Interviewer: The target is the pyridoxamine 5'-phosphate oxidase N-terminal domain-containing protein from Actinomycetes: MTWSEIGAGKYAMLTTYKKDGSPIGSPVWLAPQDGRIVVAANGDSWKIKRIRRNPNVTLQLCNARGTTTRGDVVDGHAEIIDTAETRQVRALIRQKYGIVGALVAWAGKLRGPDNTVGISITPAAPRA

The starting design is an 81-residue minibinder: GPSSKELAIIYFFKGIIHIIAPIEIYNDYKEFKKEKKGKIKDEEEKKDMKEFDNFVSDMLIAEFILIPLYFYLHYLALLNN

Where do they meet?

Designer: Mostly along the binder's second helix. Acidic residues around its beginning pair with target K18, K47 and R50. Farther along, it lies against target P27 and W29, then a largely hydrophobic helix bearing I99, L103, V104 and R111. The binder's first helix reaches target R65. Every structure and effect on binding here comes from computation, not experiment.

Interviewer: The first trial puts E45→D/K47→Q into the binder. Does it bind more or less avidly?

Designer: Binder E45 pairs with target K18 and touches I24, while binder K47 rests on target W46. More avidly, the prediction suggests, so this becomes the current lead. D45 keeps the salt bridge and Q47 the tryptophan contact. Removing a positive charge beside a basic patch may help, though neither substitution is tested alone.

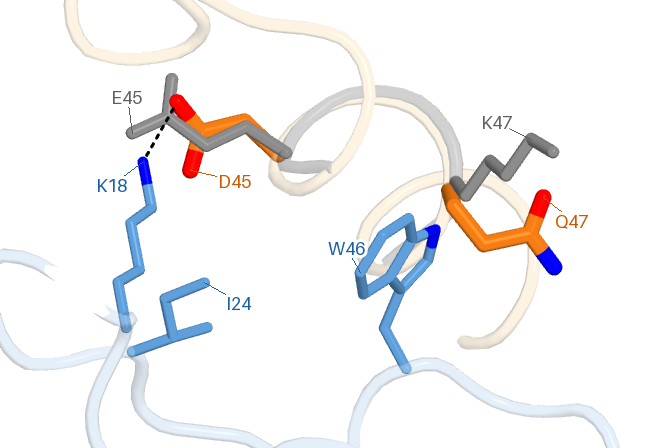
E45→D/K47→Q with target K18, I24 and W46, showing old side chains in gray, new ones in orange and target residues in blue. The close-ups each come from a single predicted structure, whose polar contacts are dashed; a bond that most other predictions lack is treated as absent in the text.

Interviewer: What's Y29→R/K36→G likely to do to binding?

Designer: Binder Y29 has no stable partner, and K36 grazes target G25. Likely diminish it greatly. Neither replacement holds a target contact. Glycine may loosen the first helix, or losing tyrosine may disturb the binder's own packing.

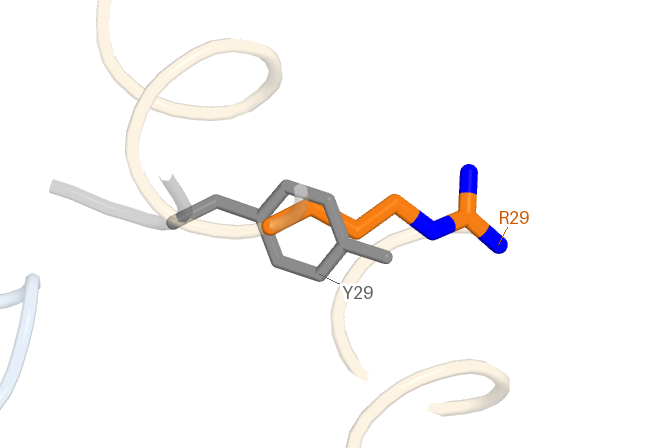
Y29→R, with no target residue near enough to be drawn.

Interviewer: Is D28→E/A62→F predicted to strengthen or weaken binding?

Designer: Binder D28 hydrogen-bonds to the backbone of target R65, and A62 sits against target V100 and L103. Neither; predicted binding stays about the same, and the current lead stands. The binder shifts, with E28 bonding to target N63, T67 and T68, and F62 reaching target W29, Y97 and V104, among others. Losses elsewhere may offset these gains.

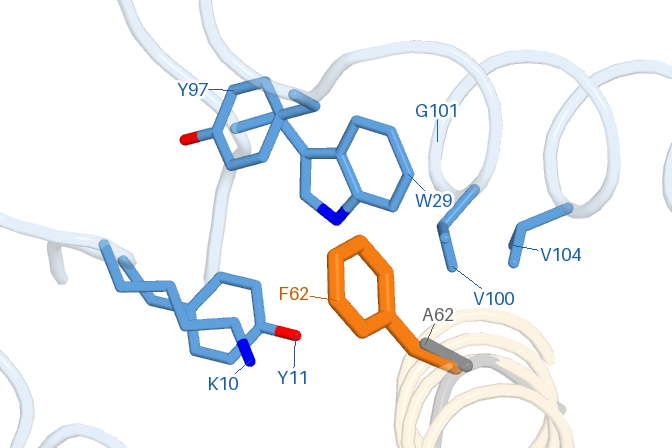
A62→F, with the old binder laid onto the new pose, near target K10, W29, Y97, V100 and V104.

Interviewer: So if I introduce D42→I/D48→E/N54→L/M59→I, does binding go down?

Designer: Binder D42 pairs with target K18, and D48 with target R50. N54 hydrogen-bonds to target R111, and M59 touches target W29. Yes, predicted binding drops sharply. E48 adds a salt bridge to target K47 and I59 keeps the tryptophan contact, but I42 loses its salt bridge and L54 its hydrogen bond. Those polar losses may outweigh the gain.

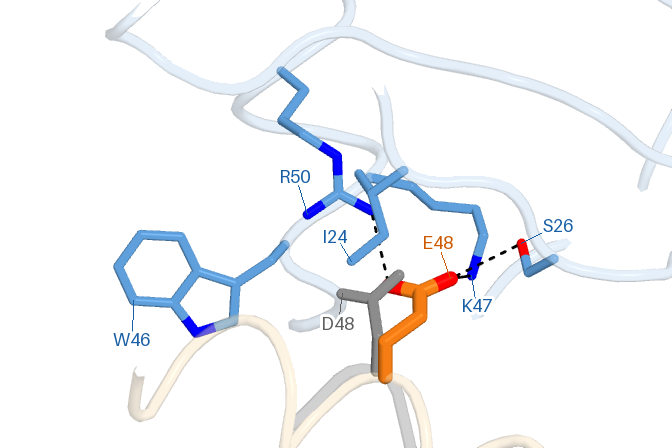
D48→E with target I24, S26, W46, K47 and R50.

Interviewer: After A21→E/Q47→M/N54→E/F55→V, does it bind more or less avidly?

Designer: Binder A21 has no lasting contact, while Q47, N54 and F55 meet target W46, R111 and W29, respectively. Less avidly, as modelled. E21 gains a salt bridge to target R65, and M47 and E54 keep their neighbors, but V55 loses touch with the target. Valine may be too short to replace the ring.

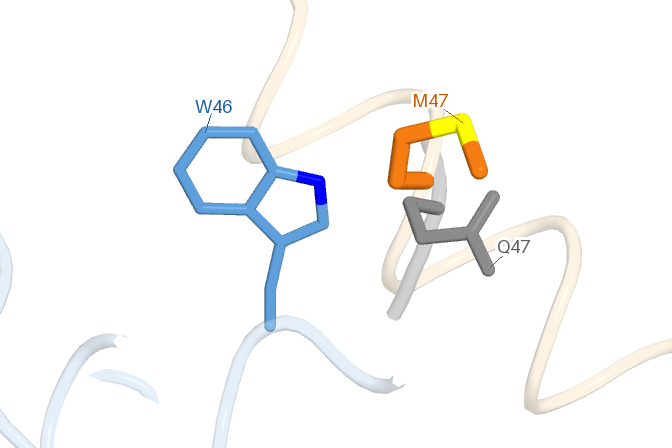
Q47→M beside target W46.

Interviewer: What's Y29→F/D45→L likely to do?

Designer: Binder Y29 makes no consistent contact, and D45 pairs with target K18. It is expected to diminish binding. F29 remains unengaged, and L45 trades the salt bridge for contact with target I24. That trade could be costly here, but the missing tyrosine hydroxyl could matter too.

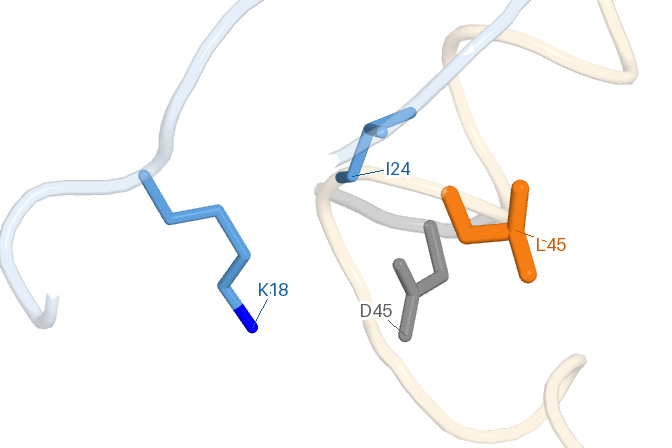
D45→L with target K18 and I24.

Interviewer: Is E51→Q/A62→E predicted to strengthen or weaken binding?

Designer: Binder E51 pairs with target K47 and touches S45, while A62 faces target V100 and L103. Predicted to weaken it greatly. Q51 loses the salt bridge. E62 finds polar partners in target K10 and Y11, but brings a charge against hydrophobic V100. Either change could be responsible.

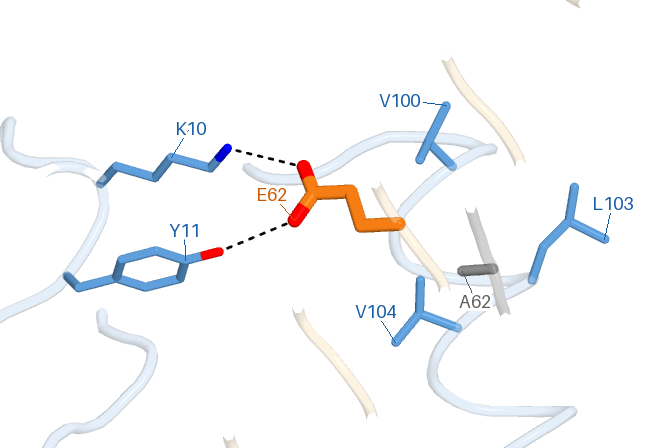
A62→E with target K10, Y11, V100, L103 and V104.

Interviewer: If I introduce D45→I/F52→Y/S57→A/M59→Q, does binding go down?

Designer: Binder D45, F52 and M59 meet target K18, P27 and W29, respectively, and S57 skims target R111. No, predicted binding holds steady, and the current lead stays. I45 swaps the salt bridge for target I24, Y52 and A57 keep similar contacts, and Q59 adds a hydrogen bond to target Y11. So the charge at binder position 45 seems dispensable, at least in this combination.

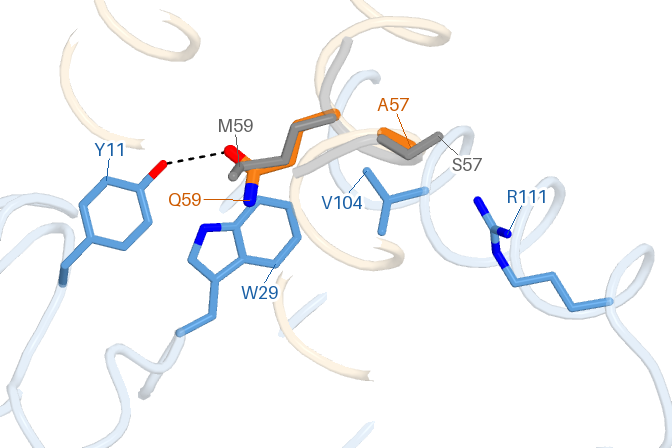
S57→A/M59→Q with target Y11, W29, V104 and R111.

Interviewer: After F52→L/A62→T, is binding more or less avid?

Designer: Binder F52 lies on target P27, and A62 on target V100 and L103. Far less avid, by prediction. L52 hardly reaches the proline, while T62 keeps its neighbors and bonds to the backbone of target V104. Aromatic rings stack well on proline, so that loss may hurt, as may threonine's poor fit in helices.

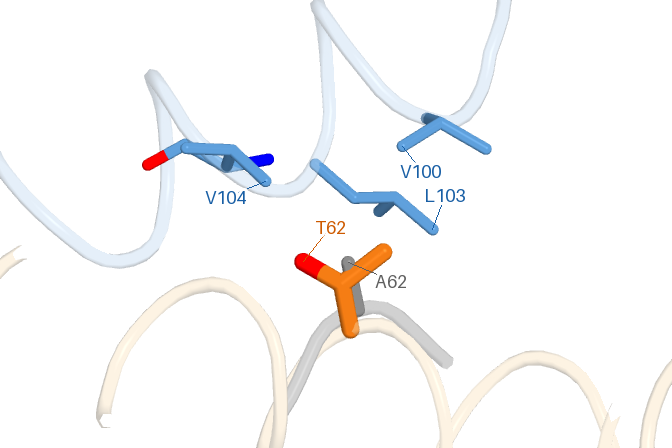
A62→T with target V100, L103 and V104.

Interviewer: What's the likely effect of K36→Q/F55→V?

Designer: Binder K36 brushes target G25, and F55 leans on target W29. Likely diminished binding. Neither replacement keeps a stable contact, and binder F32 and F52 both leave target P27. Both trials with V55 fare worse, suggesting the ring matters, though neither isolates it.

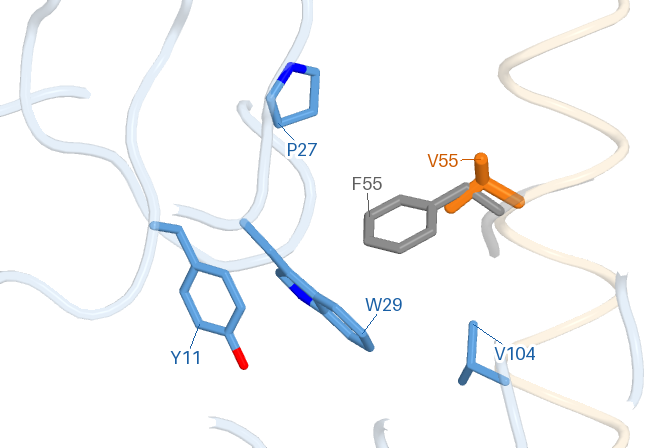
F55→V with target Y11, P27, W29 and V104.

Interviewer: Is E24→K/I25→V/E44→L/L69→F predicted to strengthen or weaken binding?

Designer: Binder E24 and I25 have no regular partners, and L69 grazes target I99. E44 nestles among target K18, W46 and R50, pairing with the arginine. Predicted to weaken it greatly. The binder cannot be placed reliably, so there are no contacts to explain why. Losing acidic residues against a basic site is one possibility.

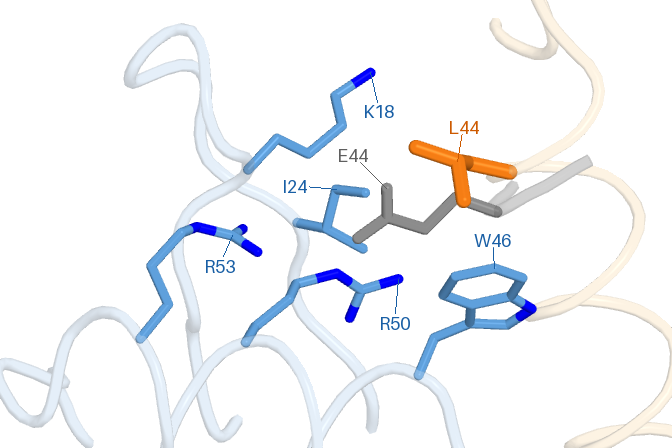
E44→L with target K18, I24, W46, R50 and R53.

Interviewer: So with E44→V/D58→Y, does binding go down?

Designer: Binder E44 has that salt bridge to target R50, while D58 pairs with target R111 and touches V104 and A107. Yes, it drops in the prediction. The binder shifts, leaving V44 with glancing contacts and Y58 against target V104. Both salt bridges vanish, as do those from binder D42 and D45 to target K18. These charge pairs may help position the helix.

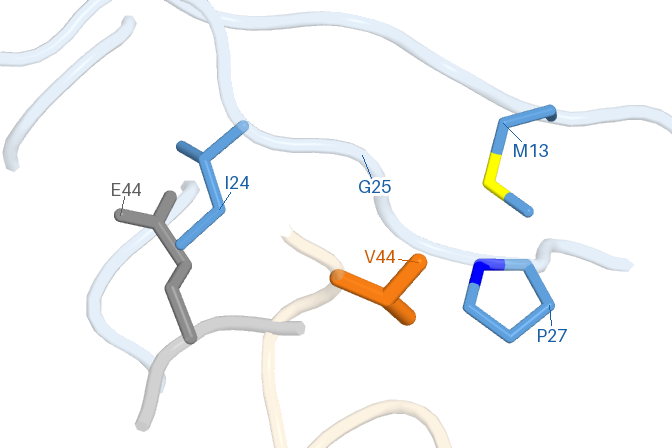
E44→V, with the old binder laid onto the new pose, near target M13, I24, G25 and P27.

Interviewer: After D28→L/M59→Q, does it bind more or less avidly?

Designer: Binder D28 bonds to the backbone of target R65, and M59 rests on target W29. More avidly, as computed, and this becomes the current lead. L28 settles against target Y11, P27 and C62, while Q59 hydrogen-bonds to target Y11 and W29. Both burial and bonding may contribute. Q59 also appeared in a neutral trial, so it cannot take the credit alone.

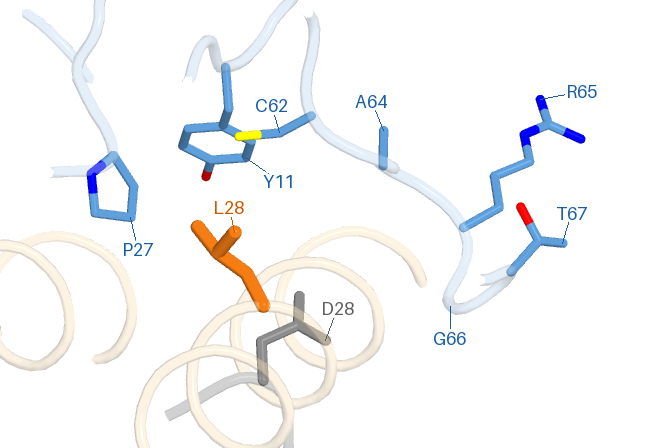
D28→L with target Y11, P27, C62 and A64 through T67.

Interviewer: What's L28→D/F32→Y/F52→Y/I65→V likely to do?

Designer: Binder L28 has those contacts with target Y11, P27 and C62. F32 touches target M13, G25 and P27, F52 shares that proline, and I65 has no firm partner. Likely enhance binding, making this the current lead. The pose shifts, and the restored D28 forms a salt bridge with target R65. Y32 and Y52 hydrogen-bond to the backbones of target G25 and R65, respectively, and V65 meets target L103. Tyrosine plausibly suits this surface by adding a hydroxyl while keeping the ring, but the four substitutions share the result.

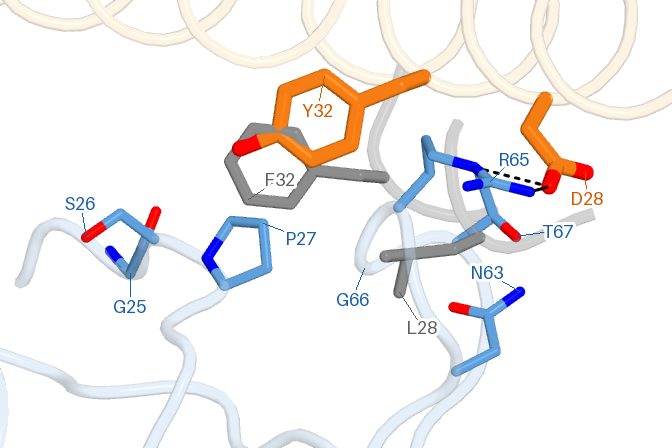
L28→D/F32→Y with target G25, P27, R65, G66 and T67.

Interviewer: Is E24→Q/Q47→E predicted to strengthen or weaken binding?

Designer: Binder E24 only brushes target R65, and Q47 lies against target W46. Neither; predicted binding is about the same, so the current lead stays. Both replacements keep those contacts, which apparently depend little on charge.

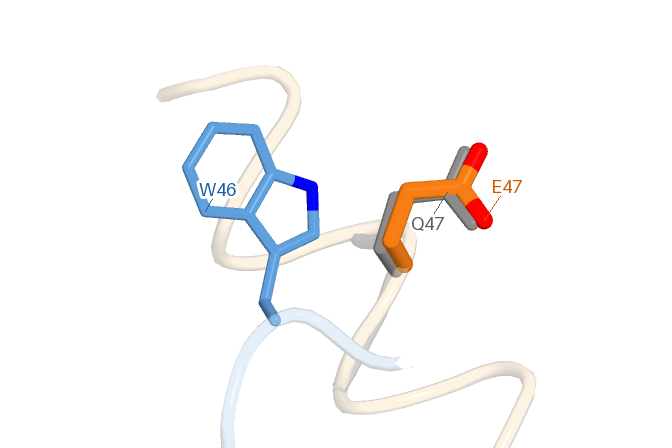
Q47→E beside target W46.

Interviewer: If I introduce Q47→F/Y70→M, does binding go down?

Designer: Binder Q47 touches target W46, and Y70 just reaches target I99. No, it is predicted to hold steady, and the substitutions are not kept. F47 contacts target S45 and W46, while M70 has no lasting partner. The ring at binder position 47 seems to offer little extra.

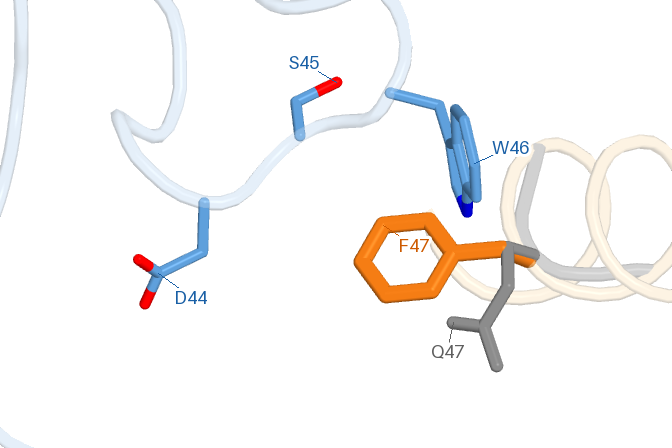
Q47→F with target D44, S45 and W46.

Interviewer: Which design comes out best overall?

Designer: The one carrying F32→Y/E45→D/K47→Q/F52→Y/M59→Q/I65→V, with position 28 back at aspartate. Its predicted binding is far better than the starting design's, and its interface is confidently modelled. Its sequence is: GPSSKELAIIYFFKGIIHIIAPIEIYNDYKEYKKEKKGKIKDEEDKQDMKEYDNFVSDQLIAEFVLIPLYFYLHYLALLNN

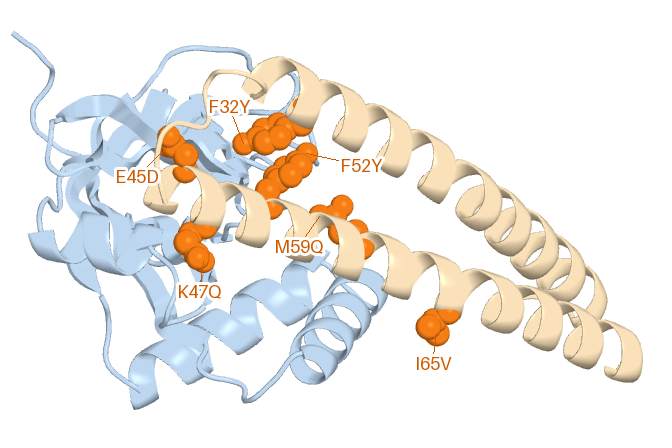
The whole final complex, with the target pale blue, the binder pale orange and side chains that differ from the start as orange spheres.

Interviewer: What does this target want from a binder?

Designer: The predictions favor acidic side chains facing its basic ones: binder D42 and D45 at target K18, E44 and D48 at target R50, E51 at target K47, D58 at target R111, and D28 at target R65. Of these, positions 28 and 45 can also be hydrophobic in some combinations.

In the middle, they favor aromatic rings, with binder Y32 and Y52 bonding to target backbone and F55 covering target P27 and W29. Glutamine suits binder position 59, where it ends up bonding to target R65. Binder I61, A62, V65 and L66 give the target's hydrophobic helix a nonpolar partner, while binder position 47 accepts glutamine, glutamate or phenylalanine.

The predictions argue against stripping the acids from binder positions 42, 44, 51 and 58, shrinking the rings at 52 and 55, putting polar residues at 62, or disturbing 29 and 36 in the first helix. Each of these is an inference from substitutions made in groups.